# Fitting a minibinder to a patch of arginines and aromatic rings

How does a small protein grip a surface that is both charged and greasy? Our target, a DUF4186 domain-containing protein from Actinomycetes, sets arginines beside aromatic rings. Covering the rings shields them from water, but burying a nearby charge without a partner is costly.

The target sequence: MTVPPFPPVPPDPSGPLPSGPALDRRLEDIARRRPFGARFRLRGRDLATAELRGAATVRWHAYDLVARRLAPAAPAKDGKQTPYRGHPVFVAQHATATCCRGCLQRWHGIPRGRELSRAEHVYVVDVICRWIEREVAGGAGPGSARHG

The 71-residue starting binder: PSRFAGLSDEEFAALGEYLEPEDREFHLKNKRAIKAALDGDEAALAVFEDPHELDYMRKLLTEALDKKQRQ

Here is the predicted structure of the unmutated complex.
């Protein structure tokens, strides 16, 4: 049996990093101001992966992928090697501007040049997972088209 | 010159049939500017707001062209 490397951590309410309803407002603000990201949708195999694996497993994958690819002070190519497809986390990263350290700085106010703090790591995972949750819920609606 | 330079406007537009709906809509609305940007026209880059967008469209349209050629 595989045990996740981190337990889920509650969002940190004390910083500039939103949680709860404020997180949803941040996601909506970014999508409005960044049309490129708003074009990303969870479809096909990536949607199926999110549905089959479930929210807890996807969150564990997000923690692991962020820890290895994005959290270091100087990740390879600033983290710009995030694929556009192949895992629901990757799609979410492009949709939410959490795909590289440049995007984290520009859109989320998280400085590059240092390792992500624990609170920043939790926040980035919260952003990714909340976007995926909203896509999965929207993809289940009667009027939604699915391609797969 | 890019792999797309030899395509007619109609052939370039038709690559949109291999794209997801949101990307197809963007492609069709902006096809001339996208093609020009892929061909190296710096003025055409204004169609993109995000520095990743040209790379993204190049990858998508390259995959689309590869799929078309395998049919």
């Amino acid at each position: 049996m595989t045990v996740p490397p981190f337990p889920p951590v509650p969002p940190d309410p004390s910083g500039p990093l939103p949680s709860g309803p404020a997180l949803d407002r941040r996601l909506e603000d970014i999508a409005r101001r960044r049309p490129f990201g708003a074009r990303f949708r969870l479809r096909g195999r990536d949607l199926a992966t999110a549905e089959l694996r479930g929210a807890a497993t996807v969150r564990w994958h997000a923690y692991d992928l962020v820890a290895r690819r994005l959290a270091p002070a100087a990740p390879a190519k600033d983290g710009k090697q995030t694929p556009y497809r192949g895992h629901p986390v990757f799609v979410a990263q492009h949709a939410t501007a959490t795909c590289c350290r440049g995007c984290l700085q520009r859109w989320h106010g998280i400085p590059r040049g240092r390792e992500l703090s624990r609170a920043e790591h939790v926040y980035v995972v919260d952003v990714i997972c909340r976007w995926i949750e909203r896509e999965v819920a929207g993809g289940a609606g009667p009027g939604s088209a699915r391609h797969g | 010159p890019s792999r797309f330079a030899g395509l007619s406007d109609e052939e370039f537009a038709a690559l949109g049939e291999y794209l997801e709906p949101e990307d197809r809509e963007f492609h069709l609305k902006n096809k001339r500017a996208i093609k020009a940007a892929l061909d190296g026209d710096e003025a055409a880059l204004a169609v993109f707001e995000d520095p990743h967008e040209l790379d993204y469209m190049r990858k998508l349209l390259t995959e689309a062209l590869d799929k078309k050629q395998r049919q």

All structures and binding outcomes here come from computation, and none has been measured. In each round, a script makes one or more swaps in the running best.

## Round 1: E20R/P21V/E22P

What happens when three neighbours at the start of the binder's helix 2 change together? E20 and P21 contact target R43, while E22 forms salt bridges with target R41 and R43.

Computed binding goes down sharply, and no reliable complex emerges. Trading two acids for a positive charge and a proline probably suits these arginines poorly, though the swaps cannot be judged separately.

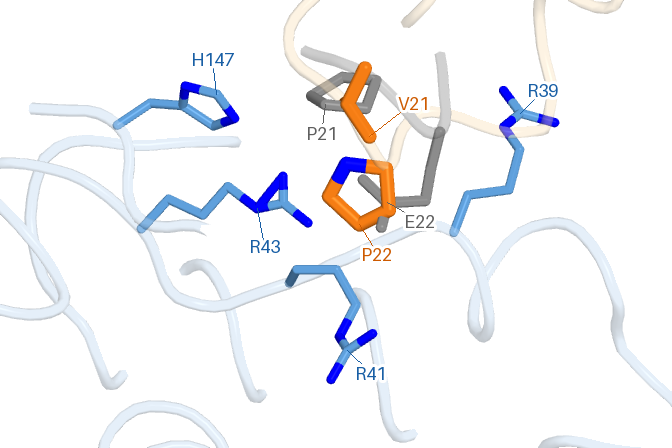
P21V/E22P overlaid on the earlier pose near target R39, R41 and R43, with old side chains gray, new ones orange and target residues blue. These views use one predicted model apiece and draw its polar contacts as dashes; the text counts only contacts that most of the models share.

## Round 2: E53D

Does the length of an acid in helix 4 matter? Binder E53 rests against target F36 and pairs with R39.

Predicted binding is improved, and this becomes the running best. D53 keeps F36 but pairs with target R34. The binder shifts, bringing its F26 onto target F36 and its L45 and F48 onto target F6, while some salt bridges break. The shorter acid may permit a better overall fit.

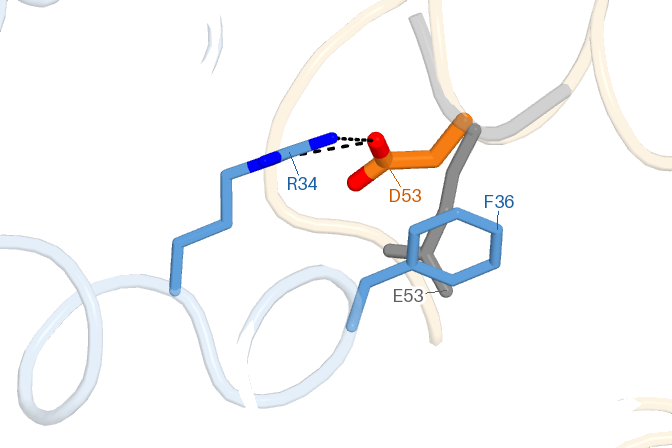
E53D beside target R34 and F36, with the old binder overlaid on the new pose.

## Round 3: A46G/E49D/T62S

What about trimming three side chains? Binder A46 and T62 have no lasting target contacts. E49, in a loop, touches target R34, P35 and W107 and hydrogen-bonds with F36 and R106.

Predicted binding is reduced. D49 lies against target R34 and F36 and bonds to the backbone of F36 and G37, while G46 grazes target V3. Glycine might loosen helix 3, but no swap is isolated here.

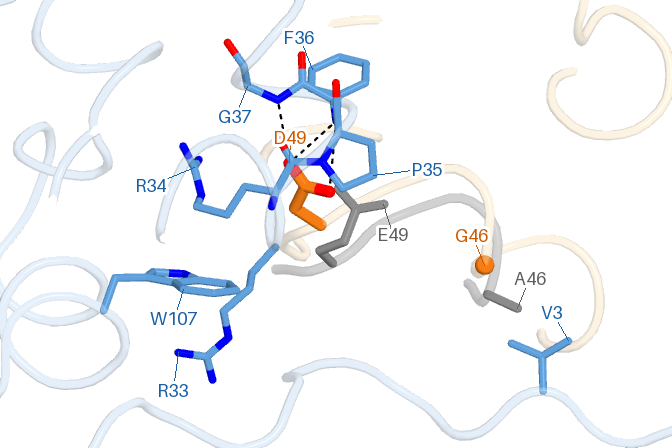
A46G/E49D with target V3, R34, F36 and G37.

## Round 4: Y56L

Can leucine stand in for tyrosine on helix 4? Binder Y56 nestles among target F36, F40, Y84 and H94.

The variant is expected to be a much weaker binder. L56 keeps the other rings but loses Y84, and binder D23 and E63 let go of target R85 and Y84, respectively. Leucine probably lacks the reach and flat face that this cluster favors.

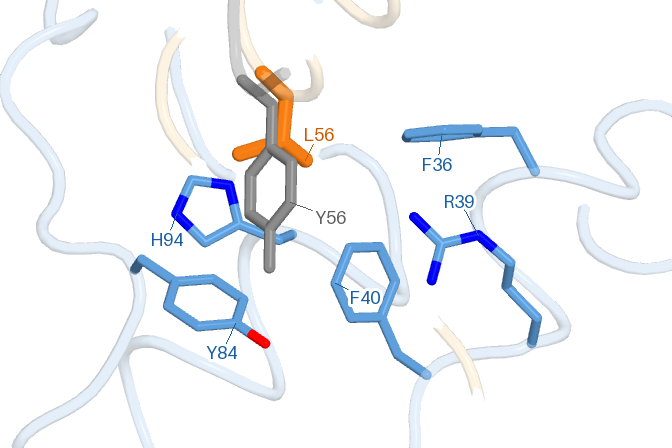
Y56L among target F36, F40, Y84 and H94.

## Round 5: E49S

How does a small, neutral residue fare in the loop? Binder E49 touches target R34, P35 and W107 and hydrogen-bonds to the F36 backbone.

Computed binding goes down. S49 keeps R34 and W107 but loses P35 and the bond to F36, suggesting that serine is too short to replace the acid.

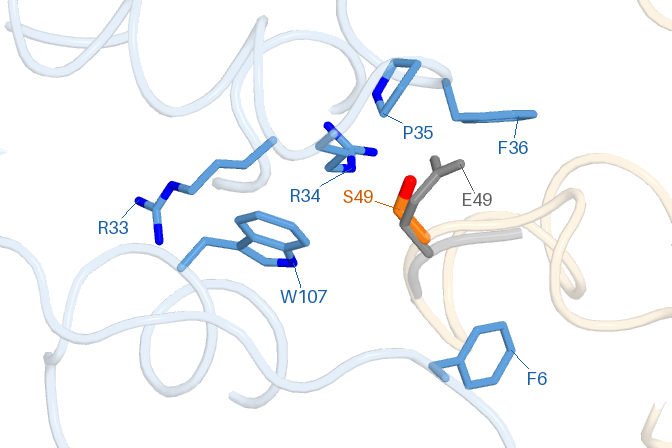
E49S near target R34, P35, F36 and W107.

## Round 6: F48L

Does the neighbouring loop position need a ring? Binder F48 leans on target F6 and F36.

With leucine, predicted binding is reduced. L48 finds no stable partner, and as the binder shifts, its F26 leaves target F36 and its L45 leaves target F6. The ring seems to brace this particular pose.

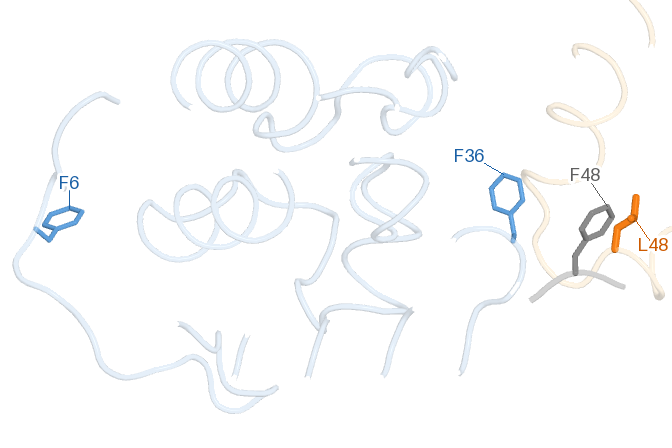
F48L beside target F6 and F36.

## Round 7: D23Y/F48L/Y56L

What if one ring is added and two are removed? Binder D23, on helix 2, pairs with target R39 and R85, while F48 and Y56 both touch target F36 and other rings.

Computed binding goes down steeply. In a shifted pose, Y23 rests on R39 without either salt bridge, L48 is disengaged, and L56 meets target F36, F40 and Y84. Each leucine is already unfavorable alone, so the share due to D23Y is unclear.

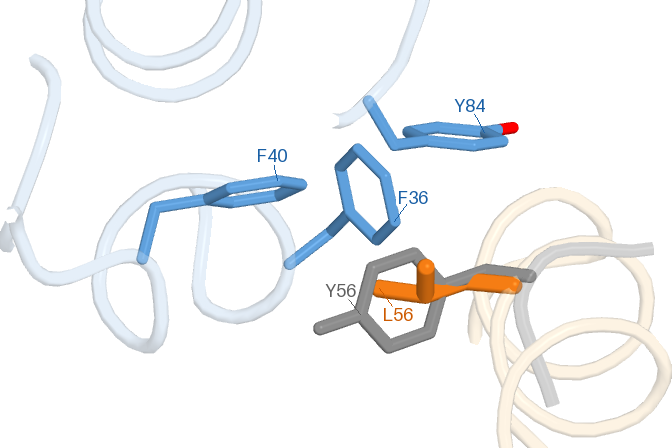
Y56L with target F36, F40 and Y84, the old binder overlaid on the new pose.

## Round 8: H52R

How does arginine compare with histidine on helix 4? Binder H52 hydrogen-bonds to target H94 and sits against C99 and C103.

Predicted binding is greatly reduced, and the binder has no dependable placement. A long, positive side chain may crowd this spot or be repelled by the target's arginines.

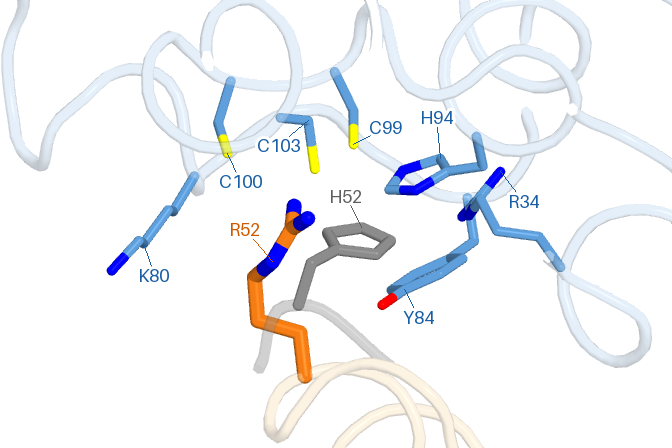
H52R near target H94, C99 and C103.

## Round 9: E49S/D53S/E63I

What follows from neutralizing three acids? Binder E49 and D53 both engage target R34 and F36, and E63, on helix 4, hydrogen-bonds to target Y84.

A far weaker binder is expected. S49 loses the bond to the F36 backbone, S53 touches F36 without a salt bridge to R34, and I63 leaves Y84. These lost polar contacts plausibly add up, even though binder D50 picks up R34.

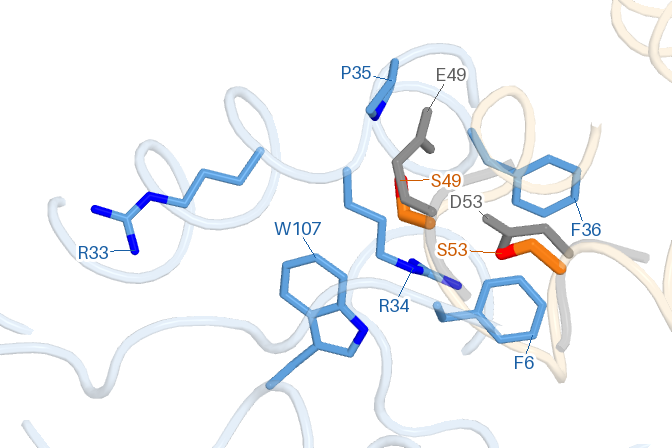
E49S/D53S near target R34, F36 and W107.

## Round 10: E20D/L45V/K59L

What do three widely spaced swaps do? Binder E20 touches target R85, L45 on helix 3 covers target P5 and F6, and K59 on helix 4 brushes target Q81 and T82.

Computed binding goes down a long way. The binder moves, with D20 skimming target R43, V45 out of steady contact and L59 against target Y84. Binder F26 and F48 also lose aromatic partners, so lost packing may outweigh the gains.

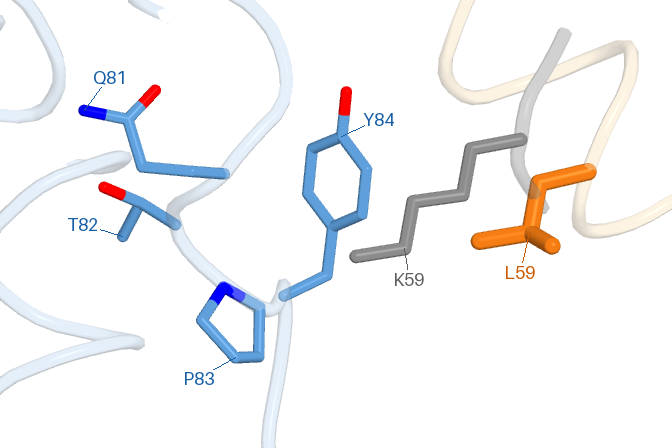
K59L beside target Q81, T82 and Y84.

## Round 11: E22T/D53N/K59M

Can neutral residues replace three charged ones? Binder E22 pairs with target R43 and D53 with target R34, while K59 makes only glancing contact.

Predicted binding is strongly reduced. T22 hydrogen-bonds to R43, N53 touches target F36, and M59 lies on target Y84. Both acids' salt bridges are gone, a likely cost against so positive a surface.

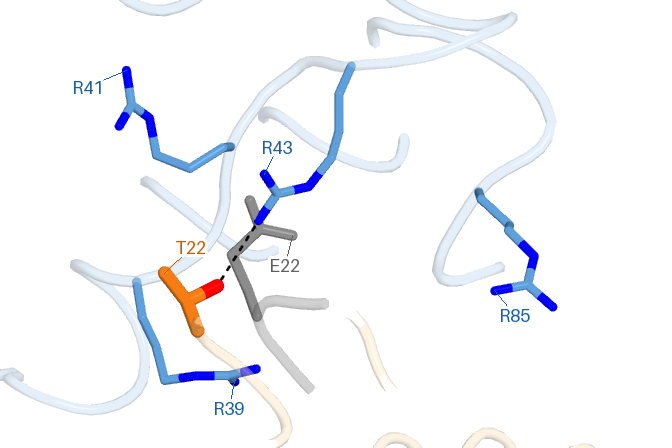
E22T with target R39, R41 and R43.

## Round 12: E49D/T62S/Q69E

How do two swaps from round 3 behave alongside Q69E? Binder E49 contacts target R34, P35, F36, R106 and W107, whereas T62 and Q69 on helix 4 have no steady partners.

Computed binding goes up, making this the running best. D49 sits against target P35 and F36 and keeps the bond to the F36 backbone. The pose shifts, giving up packing on target F6 while binder E20 pairs with target R43 and D50 with target R34.

This variant differs from round 3 only in keeping A46 and gaining E69. A steadier helix 3 or extra negative charge could matter, but the contacts do not settle which.

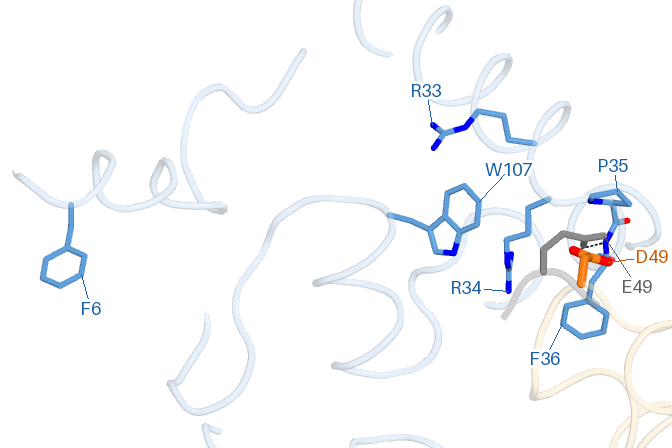
E49D near target R34, P35 and F36.

## Round 13: E20K/E22K/D23R

What does reversing three charges do? Binder E20 and E22 pair with target R43, and D23 with target R39 and R85.

Predicted binding is drastically reduced, with no convincing docked arrangement. Repulsion between the new positive cluster and those arginines is the likely cause.

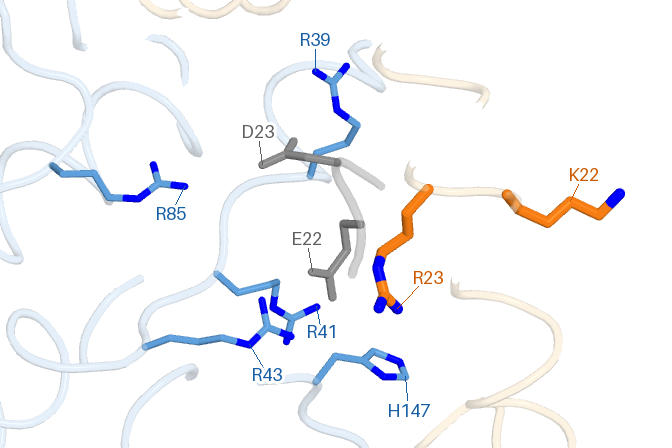
E22K/D23R overlaid on the earlier pose near target R39, R41, R43 and R85.

## Round 14: F26M/D50G/Y56E

What happens when two rings and a loop acid are exchanged? Binder F26 lies on target R39, D50 pairs with target R34, and Y56 contacts target F36, F40, Y84 and R85.

This is expected to be a much weaker binder, and its pose is uncertain. Placing a charge among the target's rings is a plausible cause, though the other swaps may contribute.

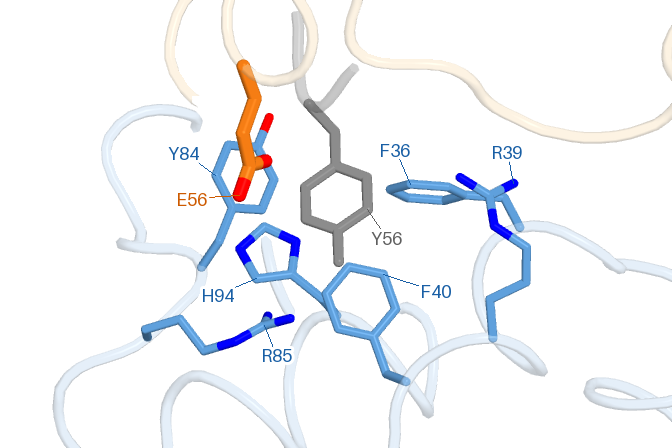
Y56E overlaid on the earlier pose among target F36, F40, Y84 and R85.

## Round 15: P21E/D23A/Y56L

What if helix 2 carries an acid at a different position while Y56 becomes leucine? Binder P21 grazes target R43, D23 bridges target R39 and R85, and Y56 occupies the aromatic cluster.

Computed binding goes down heavily, leaving no trustworthy pose. Round 4 makes Y56L a suspect, and losing D23's salt bridges or the proline may add to the cost.

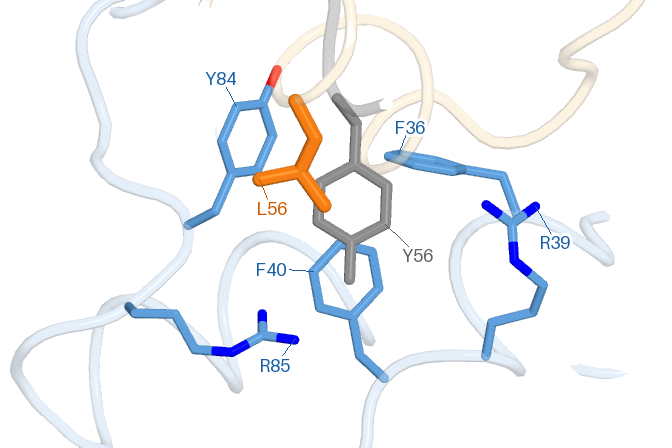
Y56L overlaid on the earlier pose near target F36, F40 and Y84.

## Round 16: P21A

And what about changing the proline alone? Binder P21, at the start of helix 2, has only a light touch on target R43.

Predicted binding is greatly reduced, and the binder cannot be placed with confidence. So slight a contact does not explain this. Proline's rigid backbone may help position the acids on either side.

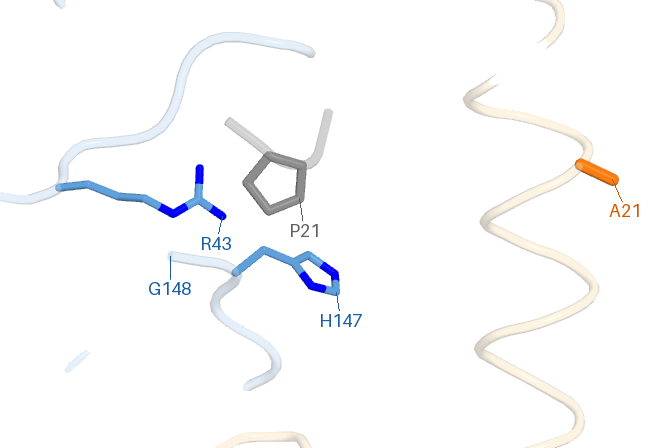
P21A overlaid on the earlier pose near target R43, H147 and G148.

## The final design: E49D/E53D/T62S/Q69E

The best design overall comes from round 12 and carries E53D forward from round 2. It is expected to be a much stronger binder than the starting design.

Its sequence: PSRFAGLSDEEFAALGEYLEPEDREFHLKNKRAIKAALDGDEAALAVFDDPHDLDYMRKLLSEALDKKERQ

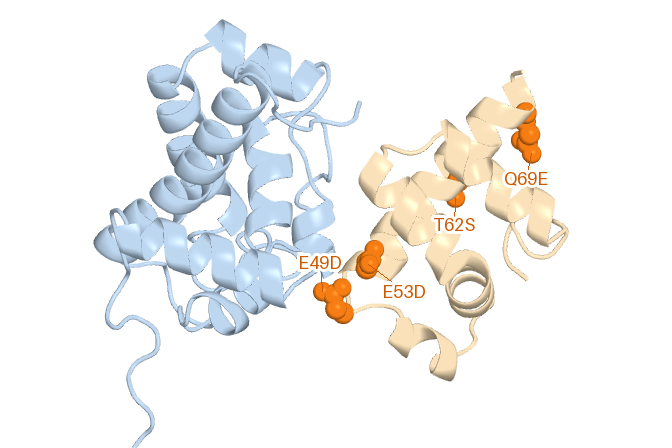
The final complex, with the target pale blue, the binder pale orange and side chains that differ from the start as orange spheres.

## What this target wants from a binder

The predictions favor acids facing the target's arginines. In the final pose, binder E20 and E22 pair with target R43, D23 with R39 and R85, D50 with R34, and D53 with R39. Aspartate is preferred over glutamate at binder position 53. At position 49, either acid can bond to the backbone of target F36, which serine does not.

They also favor a large aromatic residue at binder position 56, where tyrosine spans target F36, F40 and Y84. Around it, binder H52, D55 and K59 engage target Y84, and F26 covers target R39. Single swaps support keeping histidine at 52, proline at 21 and, at least in the earlier pose, phenylalanine at 48.

The changes to avoid, on these predictions, are neutralizing or reversing the interface acids, putting arginine at 52, trading the rings at 48 and 56 for leucine, and removing the proline that opens helix 2.